The binder covers a patch of strands, loops and a short helix on zebrafish small ubiquitin-related modifier 1 (SUMO1). This surface offers a group of acidic side chains, a pair of arginines, a glycine-containing loop and a few leucines. The binder is an antibody Fv.

Target sequence: MSDTETKPSSDGGEKKDGEYIKLKVIGQDNSEIHFKVKMTTHLKKLKESYSQRQGVPVNSLRFLFEGQRITDNLTPKELGMEDEDVIEVYQEQTGG

Starting design: VH: QVQLQQSGPRLVRPSQTLSLTCAISGDSITSEYLYWSWIRQSPSRGLEWLGRTKVYKRQKNYYAVSVKSRITVNPDTSRNQFTLQLNSVTPEDTALYYCARQLFERTTTDYFDYWGQGTLVTVSS VL: QSALTQPASVSGSPGQSITISCTGTSSDVGRYMIVSWYQQHPDKAPKVLLYDDSKRASGVSSRFSGSKSGNTASLTISGLQAEDQADYHCSSQLLPERNVFGGGTKLTVL

Structure prediction before any mutation:
């Protein structure tokens, strides 16, 4: 059940609305957790789920995709994500 | 050392297409973790990002909503350059146009670390 | 009407410190923005000073520092020098199709 992936887009790159893609979330220790998300679903749940697994507040983490901060209301579609794309996670930096 | 060298006409008539070229030396347009952007500057609007292309891995283009219907940014990997085309220009498109390299590190957001010299484009009859 | 607001001008005397603010026009923008700062001398292209709110670009003097609190990012220039007289811009990528710049701040060194 957890190993089943939704097939990505069949027609030239971008995923159709409502289809699932696999996203790889990589932490600073190079550990990797995979998530299946719909192209149109806000990434808030992914961020919260990852933070819970790490045992830290979600506000203490920064989630990046190709230099873009992932805010709670962004979707894979808005970010131009495709199947197998990588989200990089780092400690949120305060001024200093 | 990275240099971005701009070229293109400085006077364009209304309703025509503004075309500019940015030639890259000291780096490759296909390099990882880079976007290649066009930005313009005018007294009335200050600095305004227009669009970018990412060539690494898979090409993707992103355009500012304000110009999305009129803009195209084209990479040319064989010449190591990228172009701006802005269709149907009006005098409001008169501005100083820059190309810029948009760099990010794995742990940071992106920023514009190298800029072309700028091209003042006047749109007038 | 940029989504980022800067004061139009600031001034200072040599040796002083000054701060230039960059405030998100809504609490959502200000909360999630991450800011880069650029210096622009007359007739020159902008040059990056800071990115990721506070990290200095290569070759930038430690006199330039950045911070962010609430909705406001700040650029501080300590030990003000004549060559610091320039325009200063903040910028943030808010969405894939939305990079924004502040309106710019003219710094005058008296």

Every structure and binding effect described here is a computed prediction rather than a measurement. Binder residues carry H: or L: for the heavy or light chain, and target residues have no prefix. Numbering runs sequentially along each chain, without an antibody scheme. Each mutant is made from, and compared with, the best design so far, called the incumbent.

## Mutant 1

Q: What is H:Lys54→Ser + H:Arg106→Val + L:Arg31→Ser likely to do to binding?

A: Likely diminish it. In the starting design, H:Lys54 forms a salt bridge with Glu66 and H:Arg106 with Glu88, while L:Arg31 only grazes Asn59. The mutant cannot be placed reliably on the target. Losing positive charge opposite acidic residues is a plausible cause, though no single substitution can be blamed.

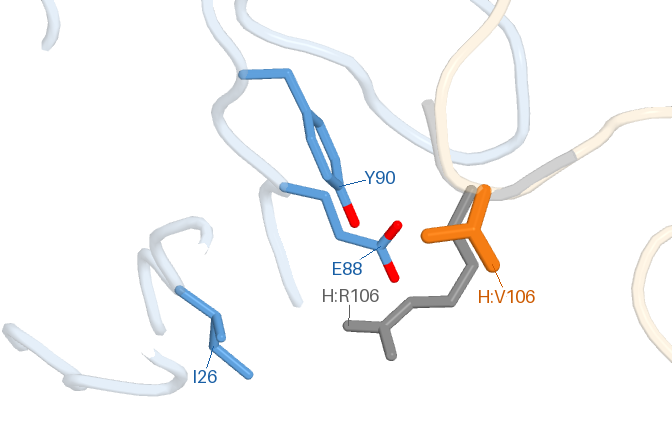
H:Arg106→Val overlaid on the earlier pose, with the old side chain gray, the new one orange, and target Ile26, Glu88 and Tyr90 blue. Throughout, dashed lines are the polar contacts of just the one model drawn; the discussion ignores those that don't recur across predictions.

## Mutant 2

Q: Does L:Tyr32→Pro make this a weaker binder?

A: Yes, it is predicted to be weaker. The tyrosine rests against Arg69 and Thr71, and its backbone hydrogen-bonds to Arg69. The mutant's position is uncertain, but proline removes the aromatic ring and constrains the backbone, and either could unsettle CDR-L1.

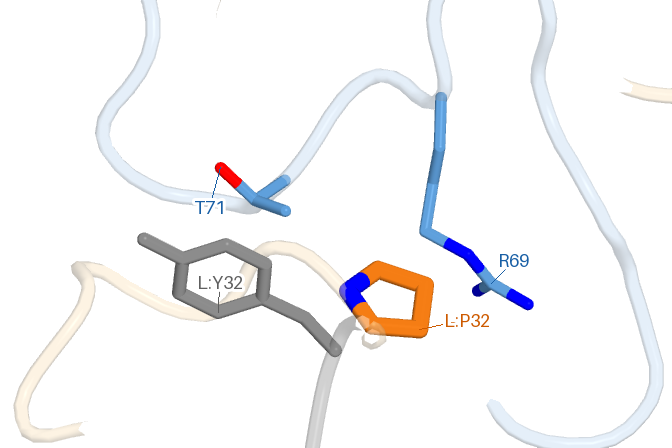
L:Tyr32→Pro overlaid on the earlier pose, with Arg69 and Thr71.

## Mutant 3

Q: Does L:Ile34→Asp hurt binding?

A: No, it is predicted to help. Isoleucine at this CDR-L1 position merely leans on Arg69, whereas aspartate forms salt bridges with both Arg62 and Arg69. A negative charge appears to suit the arginine pair better than a hydrocarbon does. This mutant becomes the incumbent.

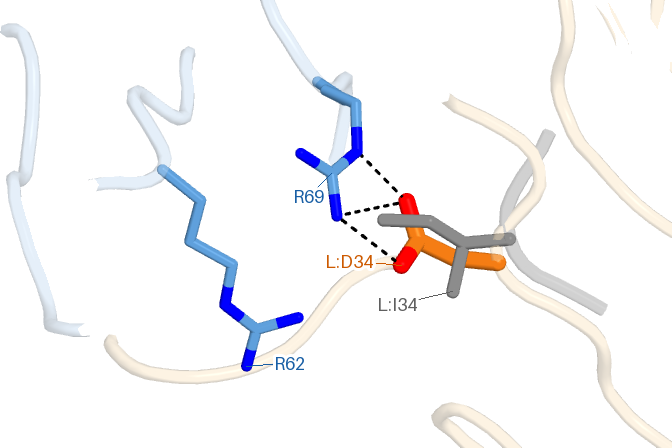
L:Ile34→Asp with Arg62 and Arg69.

## Mutant 4

Q: Is the H:Thr109→Val mutant worse at binding than the incumbent?

A: Yes, it is modelled as worse. Threonine in CDR-H3 sits against Gly67, while valine only brushes Arg62, Leu64, Gly67 and Arg69. The two are similar in size, so threonine's hydroxyl may help seat the loop.

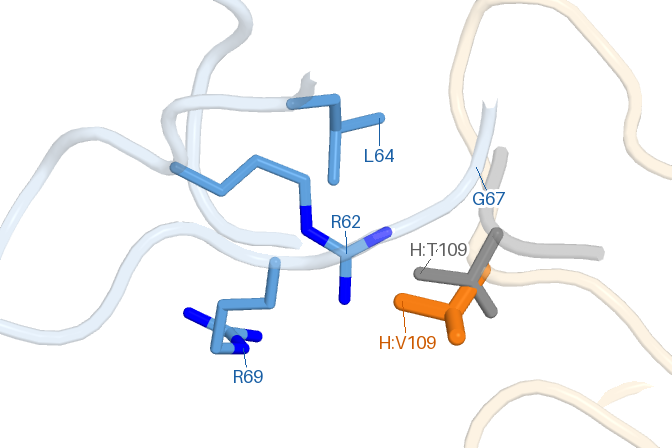
H:Thr109→Val with Arg62, Leu64, Gly67 and Arg69.

## Mutant 5

Q: What is H:Tyr35→Asn likely to do to binding?

A: Likely diminish it greatly. This CDR-H1 tyrosine hydrogen-bonds to the backbone of Glu66, and the much shorter asparagine holds no lasting contact. Hydrogen bonds from H:Tyr62 to Leu79 and from L:Tyr32 to Arg69 also disappear, suggesting that the tyrosine's reach steadies the wider interface.

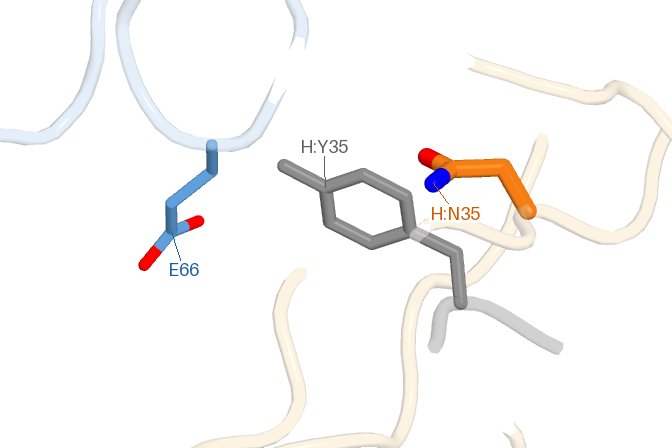
H:Tyr35→Asn with Glu66.

## Mutant 6

Q: Does H:Thr107→Gly make this a weaker binder?

A: No, the prediction is a stronger one. Threonine lies against Tyr90 and hydrogen-bonds through its backbone to Arg62. Glycine keeps that bond and adds a backbone hydrogen bond to Tyr90, perhaps because CDR-H3 can settle closer without the side chain. The gain comes even though L:Tyr32 loses its backbone bond to Arg69 and L:Pro96 its contact with Gln68. The glycine is carried forward.

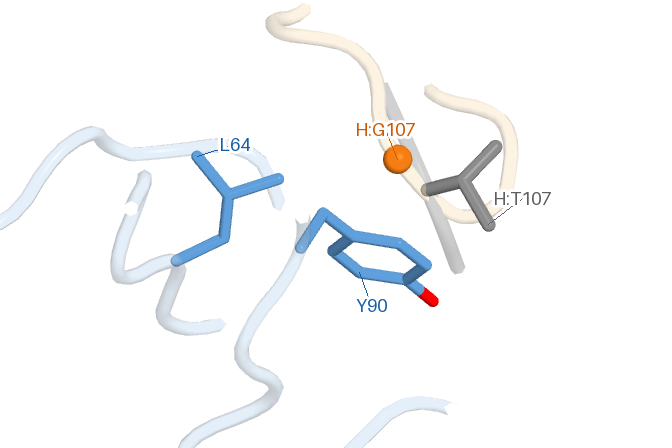
H:Thr107→Gly with Leu64 and Tyr90.

## Mutant 7

Q: Does H:Thr108→Ser hurt binding?

A: No, predicted binding is essentially unchanged. Both residues only skim Arg62, Leu64 and Gly67, so the methyl group seems dispensable. Elsewhere, H:Lys60 settles against Gly80 and L:Lys55 nears the like-charged Arg62. The incumbent stays.

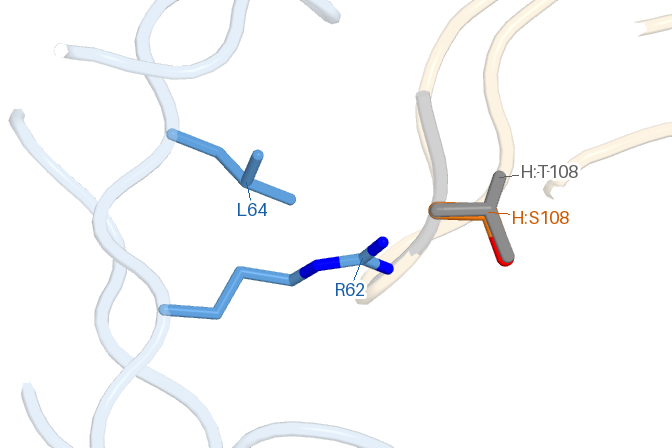
H:Thr108→Ser with Arg62 and Leu64.

## Mutant 8

Q: Is the L:Tyr32→Phe mutant worse at binding than the incumbent?

A: No, it is computed to be about equivalent. Phenylalanine keeps the packing against Arg69, regains the backbone bond to it, and touches Asn59 and Glu92, without a clear benefit. Given the proline result, the ring or the backbone shape probably matters more than the hydroxyl. Tyrosine stays.

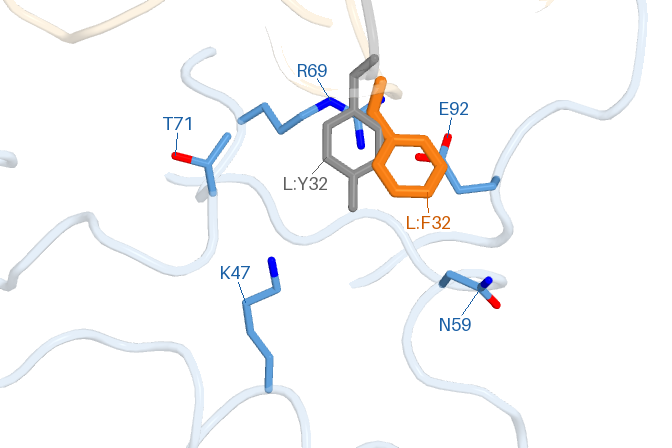
L:Tyr32→Phe with Asn59, Arg69, Thr71 and Glu92.

## Mutant 9

Q: What is H:Thr109→Asn likely to do to binding?

A: Likely diminish it. Threonine touches the target only lightly in this incumbent, while asparagine hydrogen-bonds to the backbone of Gly67. L:Lys55 approaches Arg62, but that also happens harmlessly in mutant 7, so the contacts do not explain the loss. With valine also worse, the site may prefer threonine's combination of shape and polarity.

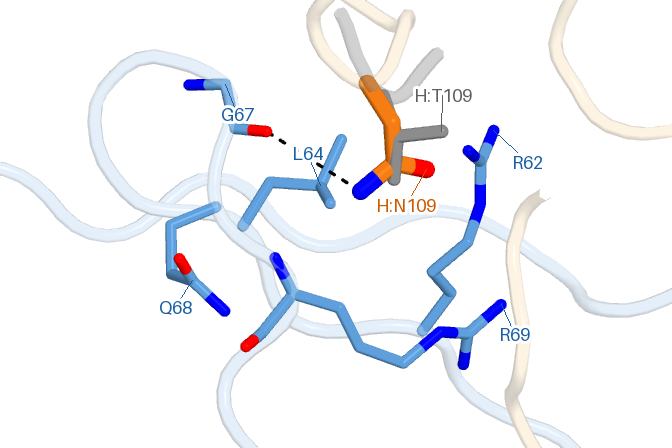
H:Thr109→Asn with Arg62, Leu64, Gly67 and Arg69.

## Mutant 10

Q: Does L:Arg31→Lys + L:Asp52→Tyr + L:Pro96→Ile make this a weaker binder?

A: Yes, it is predicted to be far weaker. In CDR-L2, L:Tyr52 trades a salt bridge with Arg62 for a hydrogen bond and packing against Arg62 and Gln93. In CDR-L3, L:Ile96 grazes Glu78 where proline rested on Leu79, and L:Lys31 in CDR-L1 loses a faint contact with Asn59. The L:Asp34 bridge to Arg62 and the L:Gln93 hydrogen bond to Gln68 also go. Poorer charge pairing may contribute, but the substitutions cannot be separated.

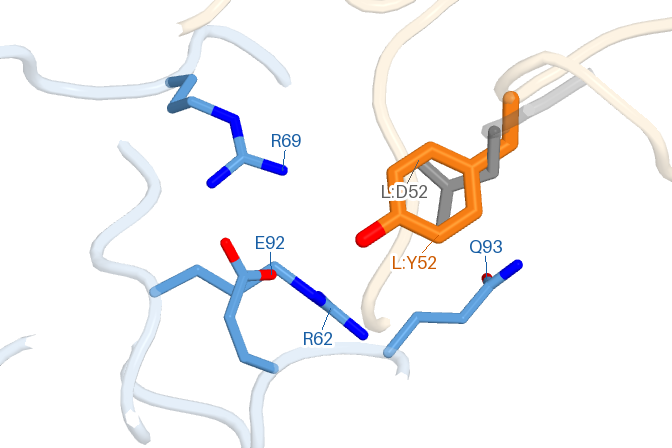
L:Asp52→Tyr with Arg62, Arg69, Glu92 and Gln93.

## Mutant 11

Q: Does H:Arg58→Lys + H:Lys60→Arg + L:Asp52→Ser hurt binding?

A: Yes, it is expected to hurt. In CDR-H2, H:Lys58 keeps arginine's bridge to Glu82 but loses Asp85 and the Gly80 backbone. H:Arg60 picks up both and also bridges to Glu66, where lysine made only glancing contacts. L:Ser52 lets go of Arg62, and so does L:Asp34. Leaving Arg62 without either acidic partner may outweigh the gains.

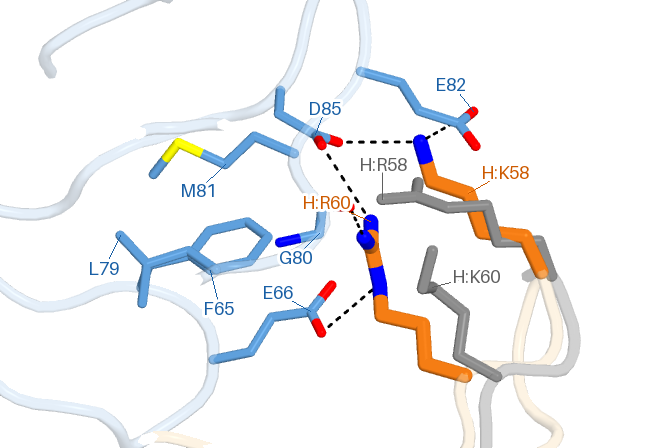
H:Arg58→Lys + H:Lys60→Arg with Glu66, Gly80, Glu82 and Asp85.

## Mutant 12

Q: Is the H:Tyr33→Arg + H:Phe104→Tyr + H:Asp110→Leu mutant worse at binding than the incumbent?

A: No, it is modelled as better. H:Arg33 forms a salt bridge with Glu88, where tyrosine had no stable contact. H:Tyr104 covers Glu66 and Gly67 as phenylalanine did. H:Leu110 keeps the backbone-to-backbone hydrogen bond with Gly67 and adds packing there. A more positive heavy chain plausibly suits this acidic region, though the credit belongs to the set. All three are carried forward.

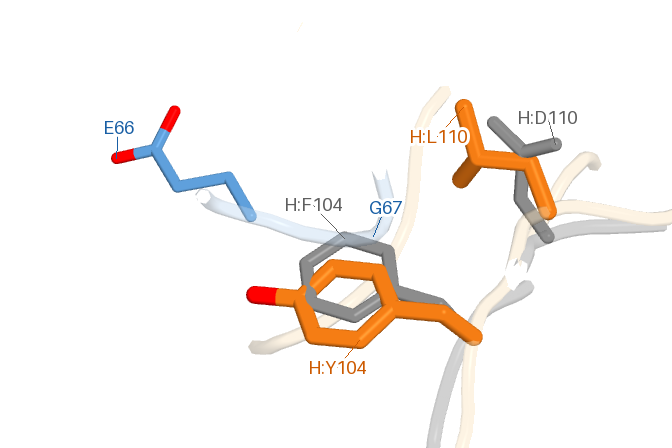
H:Phe104→Tyr + H:Asp110→Leu with Glu66 and Gly67.

## Mutant 13

Q: What is L:Asp52→Ala likely to do to binding?

A: Likely nothing much. Alanine gives up the bridge to Arg62, and L:Asp34 loses its bridge to Arg69 while keeping Arg62. New contacts from H:Arg52 and H:Tyr62 to Gln68, and a backbone bond from L:Tyr32 to Arg69, may compensate. Losing this aspartate is therefore probably not the whole story in mutants 10 and 11. The incumbent stays.

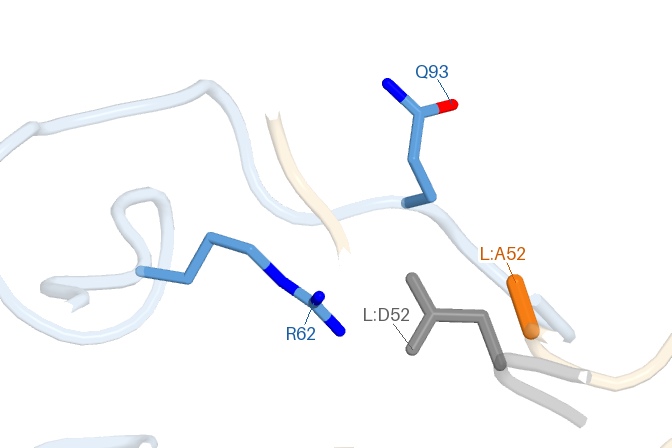
L:Asp52→Ala with Arg62 and Gln93.

## Mutant 14

Q: Does H:Thr108→Ala make this a weaker binder?

A: No, computed binding is about the same. Alanine brushes Arg62, Leu64 and Gly67 just as threonine and serine do, and H:Tyr35 gains a hydrogen bond to Glu66. The side chain at H:108 seems to contribute little, and threonine stays.

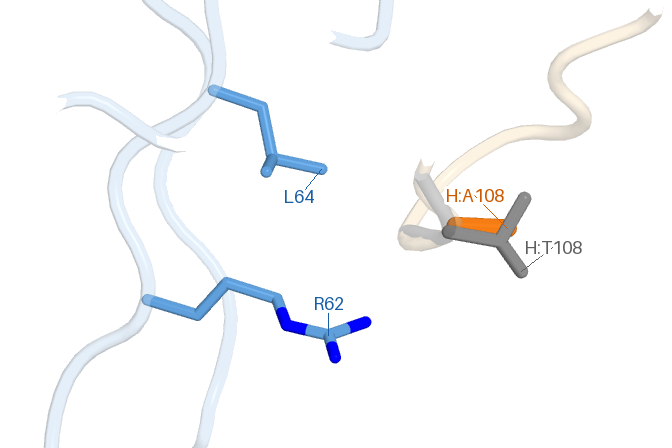
H:Thr108→Ala with Arg62 and Leu64.

## Mutant 15

Q: Does H:Tyr104→Glu + H:Gly107→Asn + L:Asp34→Tyr hurt binding?

A: Yes, it is predicted to hurt badly. H:Glu104 still covers Glu66 and Gly67 but brings negative charge near Glu88. L:Tyr34 replaces the salt bridges to the arginine pair with packing, plus hydrogen bonds to Arg69 and Glu92. H:Asn107 bonds to Arg62 and Tyr90 but restores a side chain where glycine was favored. The new hydrogen bonds apparently cannot offset the poorer charge match, although each substitution's share is unknown.

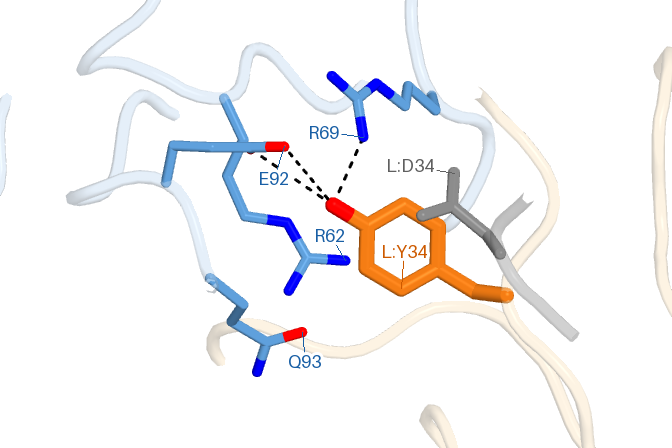
L:Asp34→Tyr with Arg62, Arg69, Glu92 and Gln93.

## Mutant 16

Q: Is the H:Arg33→Pro mutant worse at binding than the incumbent?

A: No, it is predicted to be equivalent. Proline loses the Glu88 salt bridge and makes no lasting contact of its own, while L:Gln93 regains packing against Gln68. The bridge seems dispensable, hinting that the gain in mutant 12 owes more to the other substitutions. Arginine stays.

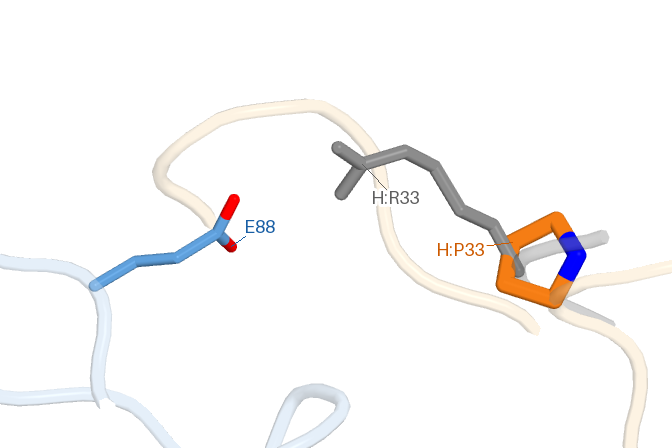
H:Arg33→Pro with Glu88.

## The resulting design

The best design is mutant 12, which has a confidently modelled interface and is predicted to bind far better than the start. It carries H:Tyr33→Arg + H:Phe104→Tyr + H:Thr107→Gly + H:Asp110→Leu + L:Ile34→Asp.

Final sequence: VH: QVQLQQSGPRLVRPSQTLSLTCAISGDSITSERLYWSWIRQSPSRGLEWLGRTKVYKRQKNYYAVSVKSRITVNPDTSRNQFTLQLNSVTPEDTALYYCARQLYERGTTLYFDYWGQGTLVTVSS VL: QSALTQPASVSGSPGQSITISCTGTSSDVGRYMDVSWYQQHPDKAPKVLLYDDSKRASGVSSRFSGSKSGNTASLTISGLQAEDQADYHCSSQLLPERNVFGGGTKLTVL

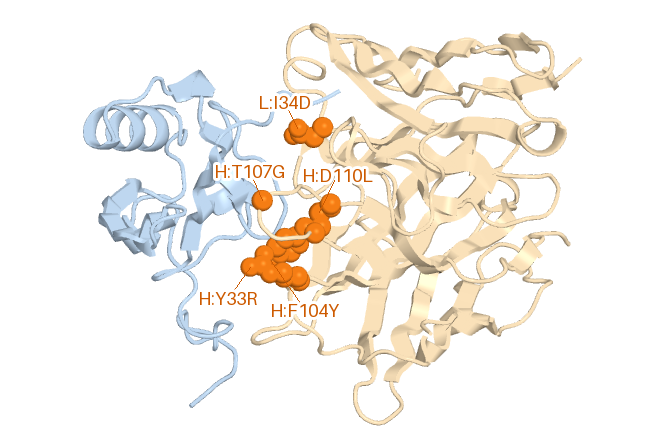
The whole final complex, with the target pale blue, the binder pale orange, and side chains that differ from the start as orange spheres.

## What this target wants

The predictions favor matching each charged region with its opposite. Aspartate at L:34 serves Arg62 and Arg69. Basic residues at H:54 and H:58 face Glu66, Glu82 and Asp85, although these positions are only varied in combinations.

Around Glu66 and Gly67, the favored arrangement is tyrosine at H:35, threonine at H:109 and, on joint evidence, an aromatic ring at H:104 with leucine at H:110. Glycine is preferred at H:107, and either tyrosine or phenylalanine serves at L:32. H:33 and H:108 appear tolerant, and L:52 accepts alanine.

The predictions argue against shortening H:Tyr35, putting proline at L:32, or replacing H:Thr109 with valine or asparagine. Less directly, they disfavor stripping positive charge from the heavy chain, placing an acid near Glu88, and leaving Arg62 without an acidic partner.